# Nanobody mutations against a DUF4332 domain-containing protein

The target is a DUF4332 domain-containing protein from Candidatus Omnitrophica bacterium 4484_70.2.

Target sequence: MIDPGLNFFIKELVHYLKVEKVKELIEKDLDLVEYVKSKYGVWMGIVMGFLAGKPHLLQQLKNITTSDLLKMIKETRPDIYKVLETDKGKKWIEKQDLSKFFQF

Starting nanobody, numbered sequentially: EVQLQESGGGLVQAGGSLRLSCAASGSISSEDIVGWYRQAPGKQREVVAVIFSRGTTKYVDSVKGRFTISRDNAKNTVYLQMNSLKPEDTAVYYCNVFFPEEPPRQEWGKGTLVTVSS

Predicted structure:
């Protein structure tokens, strides 16, 4: 189970994802982590600033799986979840290494 | 293009209070993420307080209970009320707005110096 404070930060990021961008990333077989880091670097810095000195939460964040992310997307962005349930979307999400979100 | 200008910094005795303002040259909506950051000499810029798109505020532990972030969208202004100031709060304070458009972007203010004397 993901700590509620950590869940908050992830859901905020998911709130800003555009379904058309996710479709584009899937269609072009582009790396989700690279996209998010390049476009939401300030967001990543905000999260790391709040998690400084909280190694338990930082470790949990580094260990987030695609299953964890899909669960949160299903709850908050069913439009994106629907795209991720397609055969192509499933293959694309399985390629993603979410542990890289918070590596420097 | 939105420009941000901070004001309200200055010299204050420990235990005192200051209120920082950040005026934006354009509209800031409730979807935009607003925050205050600070940079002490020789240190990296750190987050102080942020208002997220759904109105939730978050504070770094060192300022919880002492600082309050607020916003007035009608005035395109973000505030930071700083109470019970400590010498450790001495820094240049920066306002930031994150616009969650596609592509996402951010704007930084130029900073305002806060000096807390013992």
């Amino acid at each position: 189970m993901i700590d509620p404070g950590l869940n908050f930060f992830i859901k905020e990021l998911v709130h800003y994802l555009k379904v058309e961008k996710v479709k584009e990333l899937i269609e072009k077989d582009l790396d989700l982590v690279e996209y998010v880091k390049s476009k939401y670097g300030v967001w990543m810095g905000i999260v790391m600033g709040f998690l400084a000195g909280k190694p338990h939460l930082l470790q949990q964040l580094k260990n987030i799986t695609t299953s964890d992310l899909l669960k949160m997307i299903k709850e908050t962005r069913p439009d994106i979840y629907k795209v991720l349930e397609t055969d192509k979307g499933k293959k694309w999400i399985e390629k993603q290494d979410l542990s890289k979100f918070f590596q420097f | 293009e939105v420009q941000l200008q901070e004001s309200g910094g200055g010299l204050v005795q420990a235990g005192g209070s200051l209120r920082l303002s950040c005026a934006a040259s354009g509209s800031i909506s409730s979807e935009d993420i607003v925050g205050w950051y600070r940079q002490a000499p020789g240190k990296q810029r750190e987050v102080v307080a942020v208002i997220f798109s759904r109105g939730t505020t978050k504070y770094v532990d060192s300022v919880k209970g002492r600082f309050t972030i607020s916003r007035d969208n009608a005035k395109n202004t973000v505030y930071l009320q700083m109470n019970s100031l400590k010498p450790e709060d001495t820094a240049v304070y920066y306002c930031n707005v994150f616009f969650p458009e596609e592509p996402p972007r951010q704007e930084w203010g130029k900073g305002t110096l806060v000096t807390v004397s013992s």

All structures and binding outcomes here are computed, and none has been tested experimentally.

## The binder's loops and the target's aromatic residues

In the binder, Ile33 rests on the target's Tyr16, and Phe52 on its Phe8, Phe9, Glu12 and Phe50. Is I33V+F52N likely to strengthen binding? No, it probably weakens it greatly. No reliable pose emerges, so the starting sequence remains the working design. Losing a ring among target rings is a plausible cause, though the mutations are not separated.

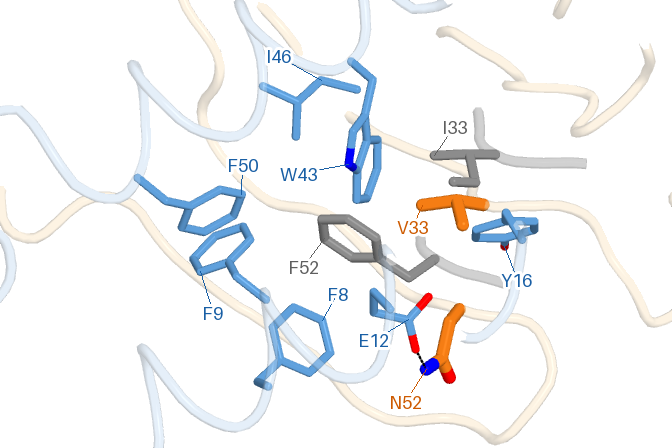
I33V+F52N near the target's Phe8, Phe9, Tyr16 and Phe50, with old side chains gray, new ones orange and target residues blue. These views use one predicted model apiece and draw its polar contacts as dashes; the text goes by what most predictions agree on, which may be fewer bonds.

The binder's Lys58 lies against the target's Phe8 and Phe50, and Phe98 against its Val42. What does K58S+F98H do to predicted binding? It weakens it sharply, leaving no dependable pose. Both mutations remove nonpolar surface, and either could be responsible.

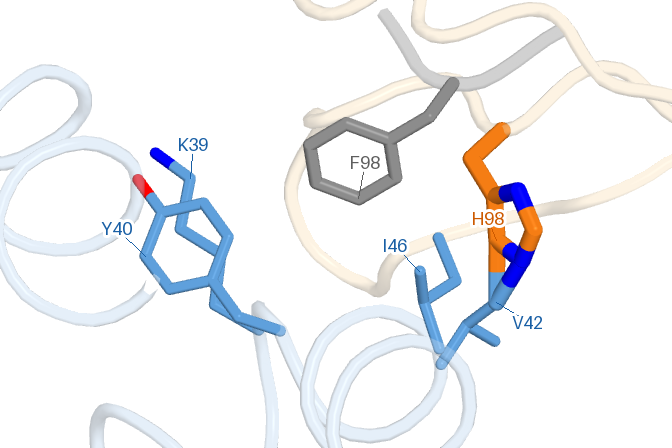
F98H beside the target's Tyr40, Val42 and Ile46.

Does K58V+P104M favour binding or disfavour it, given that Pro104 meets the target's Lys39 and Tyr40, and Lys58 its Phe8 and Phe50? Neither, the prediction suggests, and the pair is not kept. Val58 touches the target's Phe9 and Phe50, while Met104 only grazes its Ser38. Gains and losses may cancel.

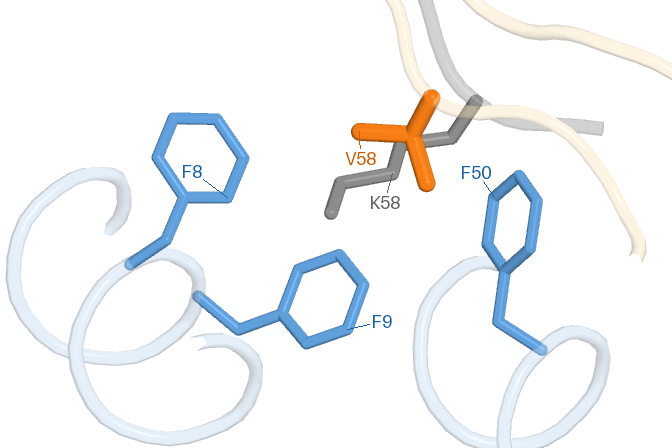
K58V beside the target's Phe8, Phe9 and Phe50.

Would K58L, changing only that neighbour of the target's Phe8 and Phe50, be a gain or a loss? A predicted loss, with no trustworthy pose. Hydrophobicity alone does not seem to satisfy this site.

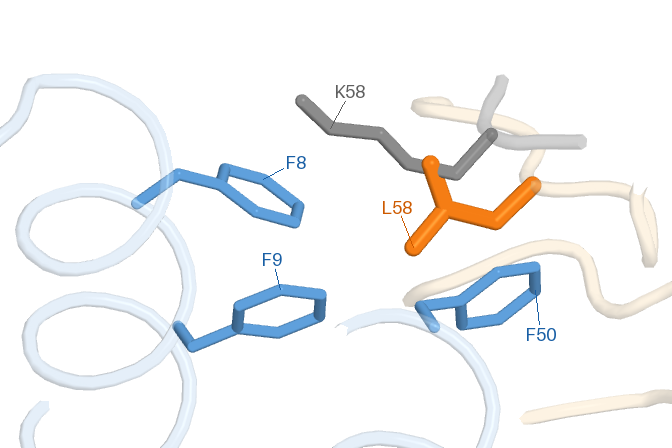
K58L beside the target's Phe8, Phe9 and Phe50.

The binder's Phe52 sits among the target's phenylalanines, and Glu102 hydrogen-bonds to its Tyr35. Might F52T+E102D make a weaker binder? Yes, far weaker in the prediction, and the pose is uncertain. Suspicion again falls on the missing ring, although the shorter acid may contribute.

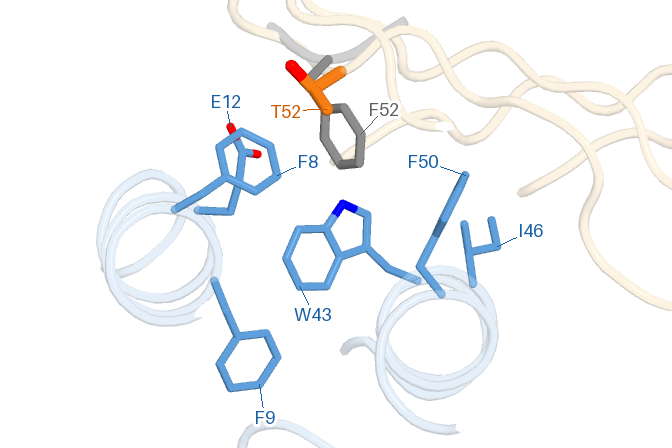
F52T near the target's Phe8, Phe9 and Phe50.

## CDR3 and the flanks of CDR2

The binder's Pro104, in CDR3, contacts the target's Lys39 and Tyr40. Is the nanobody a worse binder after P104V? No, it is predicted to bind better, and this becomes the working design. Valine touches the same residues, so contacts do not explain the gain. Removing proline's backbone constraint may let the loop settle.

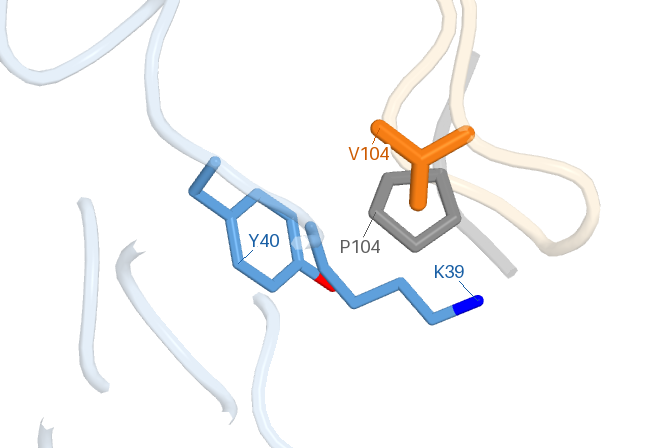
P104V beside the target's Lys39 and Tyr40.

The binder's Phe98 now nestles against the target's Tyr40, Val42 and Trp43. Is F98L likely to strengthen binding? No, it is probably neutral, and phenylalanine stays. Leucine gives up the target's Tyr40 but holds Val42 and Trp43, apparently enough to match the old ring.

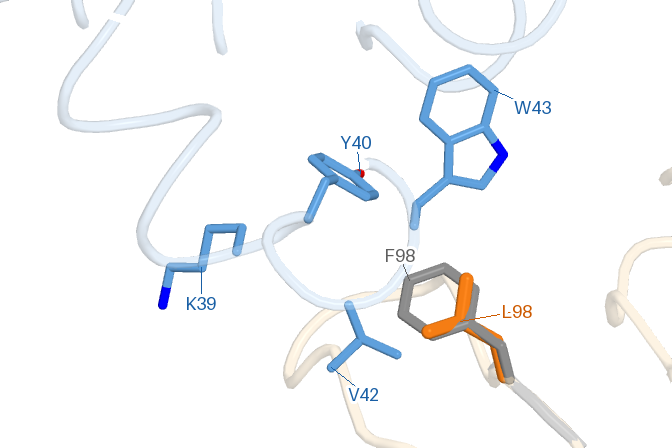
F98L beside the target's Tyr40, Val42 and Trp43.

In CDR2, Lys58 still leans on the target's Phe8 and Phe50. What does K58I do to binding? It is predicted to weaken it greatly, and no credible pose remains. Lysine's flexible chain may fit these rings better, though why the earlier valine pair is tolerated is unclear.

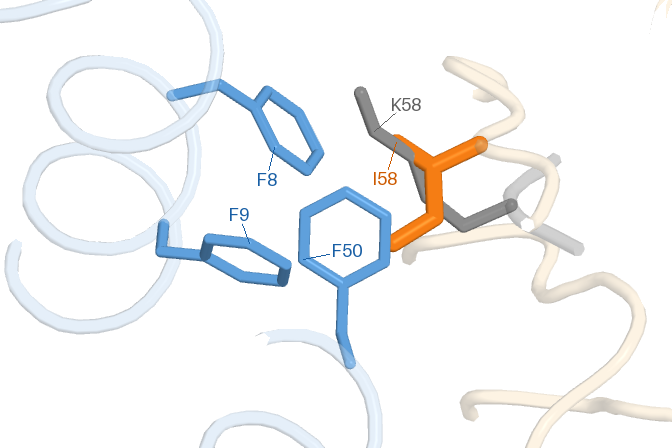
K58I beside the target's Phe8, Phe9 and Phe50.

The binder's Arg54 touches the target's Lys11 and forms a salt bridge with its Glu12. Does R54K favour binding or disfavour it? Neither, as modelled, so arginine stays. Lysine rests on the target's His15 instead, suggesting that the salt bridge is replaceable.

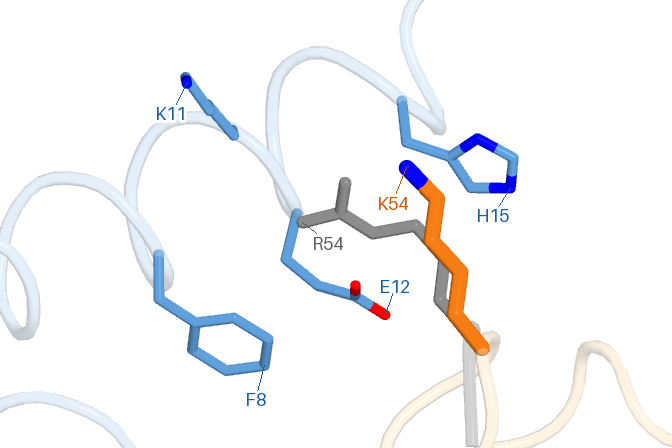
R54K near the target's Lys11, Glu12 and His15.

## The region around the target's Tyr16

In CDR1, Glu31 hydrogen-bonds to the target's His15, and Ile33 lies on its Tyr16. Would E31S+I33V be a gain or a loss? A predicted gain, and both mutations join the working design. Ser31 has no lasting contact and Val33 only brushes the target's Tyr16. That tyrosine loses the binder's Ser53 but gains its Phe98. Smaller side chains may make room for CDR3, but neither mutation can be credited alone.

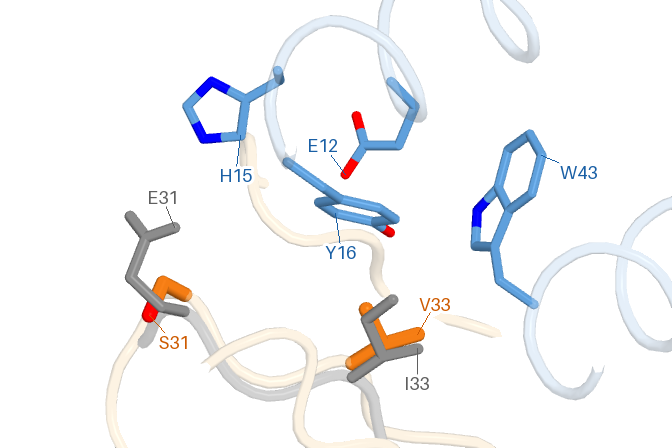
E31S+I33V near the target's His15 and Tyr16.

The binder's Phe98 now touches the target's Tyr16, Val42 and Trp43, while Glu102 forms a salt bridge with its Lys39. Might F98L+E102I make a weaker binder? Yes, by prediction. Leu98 keeps only the target's Val42, Ile102 meets its Lys39 without a charge, and the binder's Glu101 loses a salt bridge to the target's Lys18. Since F98L was neutral earlier, E102I may be responsible, but the surroundings have changed too.

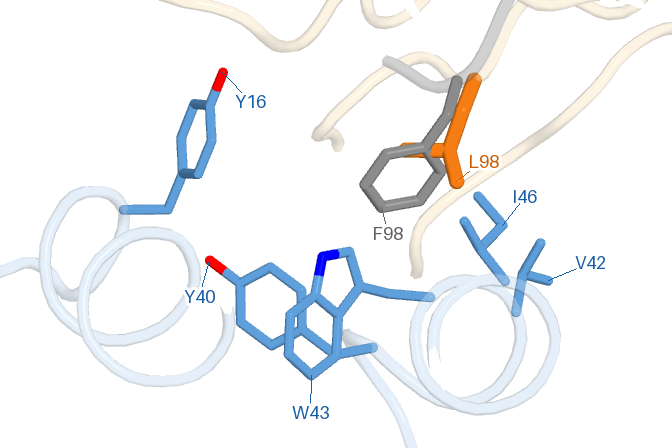
F98L near the target's Tyr16, Val42 and Trp43.

The binder's Phe52 contacts the target's Phe8, Phe9, Glu12, Ile46 and Phe50. Is binding worse after F52L? Yes, it is computed to be far worse. Leucine retains only the target's Phe8, and Arg54 loses its salt bridge to the target's Glu12. This pocket seems to need a broad, flat ring.

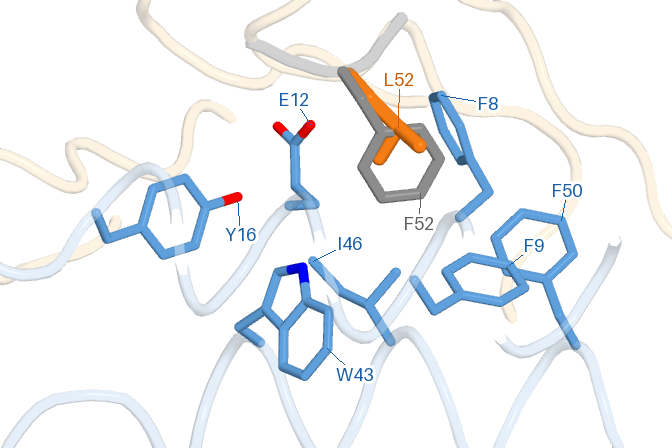
F52L near the target's Phe8, Phe9, Ile46 and Phe50.

The binder's Pro100 rests on the target's Tyr16. Is P100F likely to strengthen binding? No, it probably weakens it severely. The new ring reaches the target's Tyr16, Tyr40 and Trp43, but the binder's Phe98 loses that Tyr16, and Glu101 its salt bridge. The added bulk may displace its neighbours, or the loop may need proline's stiffness.

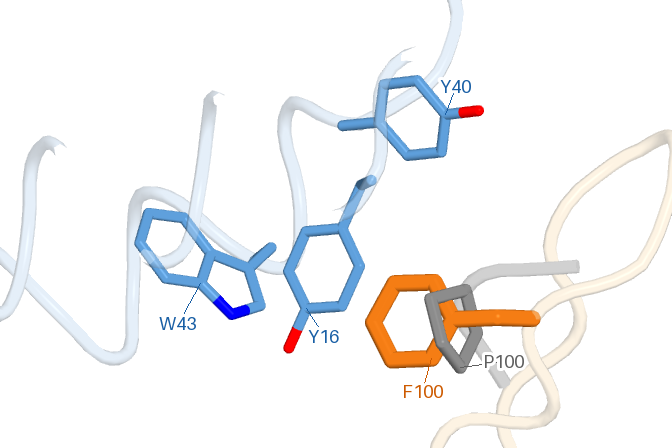
P100F beside the target's Tyr16, Tyr40 and Trp43.

What does F52Y do to binding, where the binder's Phe52 fills the space by the target's Phe8, Phe9, Ile46 and Phe50? It weakens predicted binding drastically, with no convincing pose. Tyrosine adds only a hydroxyl, so the pocket probably lacks room or a hydrogen-bond partner for it.

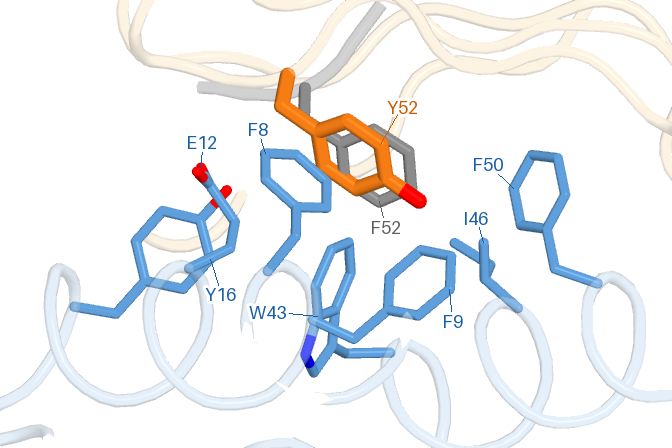
F52Y near the target's Phe8, Phe9, Ile46 and Phe50.

## The patches at the target's Tyr40 and Phe50

The binder's Phe98 sits against the target's Tyr16, Val42 and Trp43. Does F98W favour binding or disfavour it? It strongly favours predicted binding and enters the working design. Tryptophan keeps those partners and adds the target's Tyr40, while the binder's Ser53 regains its hydrogen bond to the target's Tyr16. The larger ring probably fills this patch more completely, outweighing a lost salt bridge between Glu102 and the target's Lys39.

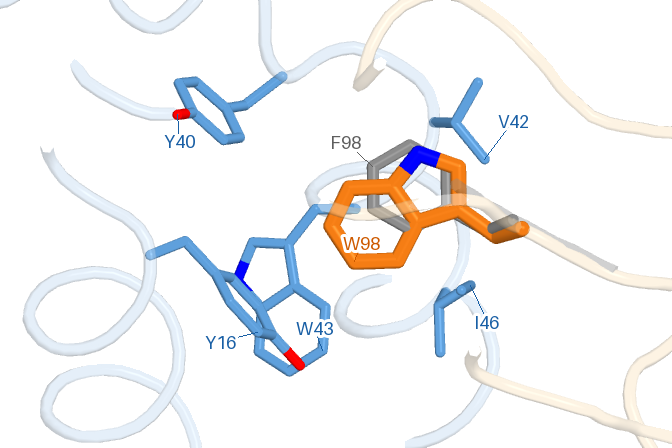
F98W beside the target's Tyr16, Tyr40, Val42 and Trp43.

With the binder's Trp98 spanning the target's Tyr16, Tyr40, Val42 and Trp43, would W98H be a gain or a loss? A large predicted loss. Histidine touches only the target's Val42 and Ile46. It appears too small and polar to bridge the aromatic residues, and new hydrogen bonds elsewhere do not compensate.

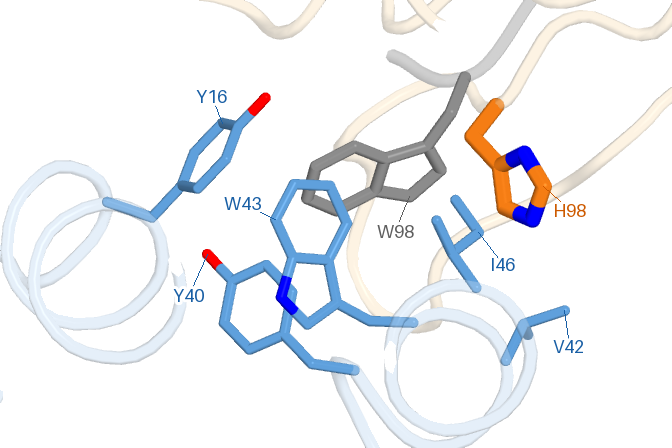
W98H near the target's Tyr16, Tyr40, Val42, Trp43 and Ile46.

The binder's Pro103 lies against the target's Lys39 and Tyr40. Might P103D make a weaker binder? Yes, a much weaker one in the model. Aspartate forms a salt bridge with the target's Lys39 but leaves its Tyr40. Proline's nonpolar ring and fixed backbone seem worth more than the charge pair.

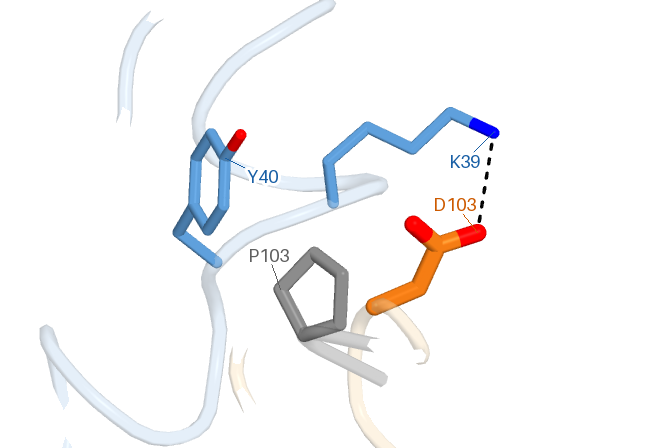
P103D beside the target's Lys39 and Tyr40.

The binder's Lys58 now runs along the target's Phe8, Phe9 and Phe50. Is binding worse after K58E? Yes, it is predicted to be worse. Glutamate loses the target's Phe8, and Ser53 loses its hydrogen bond to the target's Tyr16. A shorter, negative side chain probably suits electron-rich rings less well.

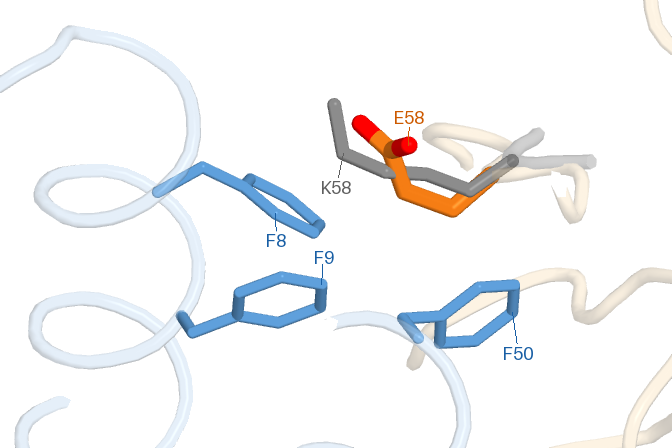
K58E beside the target's Phe8, Phe9 and Phe50.

Is K58V+W98F likely to strengthen binding, when Lys58 covers the target's Phe8, Phe9 and Phe50, and Trp98 its Tyr16, Tyr40, Val42 and Trp43? No, it probably weakens it greatly. Val58 misses the target's Phe8, and Phe98 its Tyr40. Undoing the tryptophan gain could explain much of the drop, though valine may contribute.

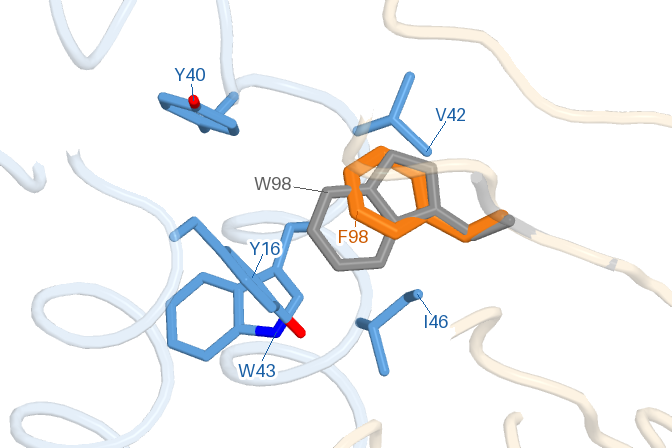
W98F beside the target's Tyr16, Tyr40, Val42 and Trp43.

## The whole interface

The best design carries E31S+I33V+F98W+P104V. It has a confidently modelled interface and is predicted to bind far better than the starting nanobody.

Final sequence: EVQLQESGGGLVQAGGSLRLSCAASGSISSSDVVGWYRQAPGKQREVVAVIFSRGTTKYVDSVKGRFTISRDNAKNTVYLQMNSLKPEDTAVYYCNVWFPEEPVRQEWGKGTLVTVSS

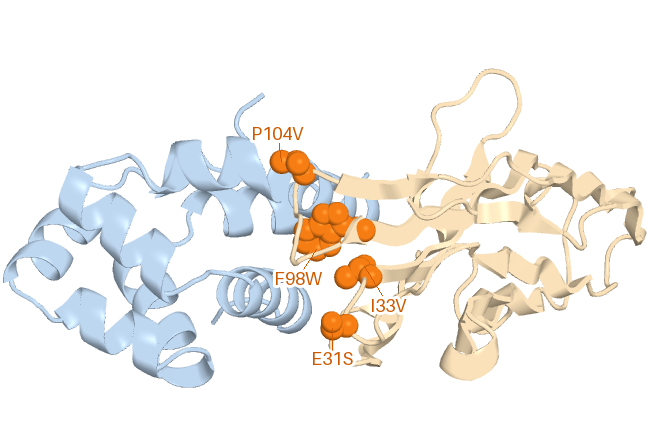
The final complex, with the target pale blue, the binder pale orange and the changed side chains as orange spheres.

The predictions favour a binder that fits a ring into each of two hydrophobic patches. Binder position 52 needs phenylalanine against the target's Phe8, Phe9, Trp43, Ile46 and Phe50, with the long Lys58 alongside. Position 98 does best with tryptophan, spanning the target's Tyr16, Tyr40, Val42 and Trp43.

Around these anchors, the models favour prolines at binder positions 100 and 103, valine at 104, and the smaller Ser31 and Val33 together. Salt bridges join the binder's Arg54, Asp61 and Glu101 to the target's Glu12, Lys54 and Lys18, respectively, though lysine serves about as well at binder position 54.

The predictions argue against leucine or tyrosine at binder position 52, histidine at 98, and leucine, isoleucine or glutamate at 58. They also disfavour trading proline for a bulky ring at 100 or an acid at 103, even though each trade creates a new interaction.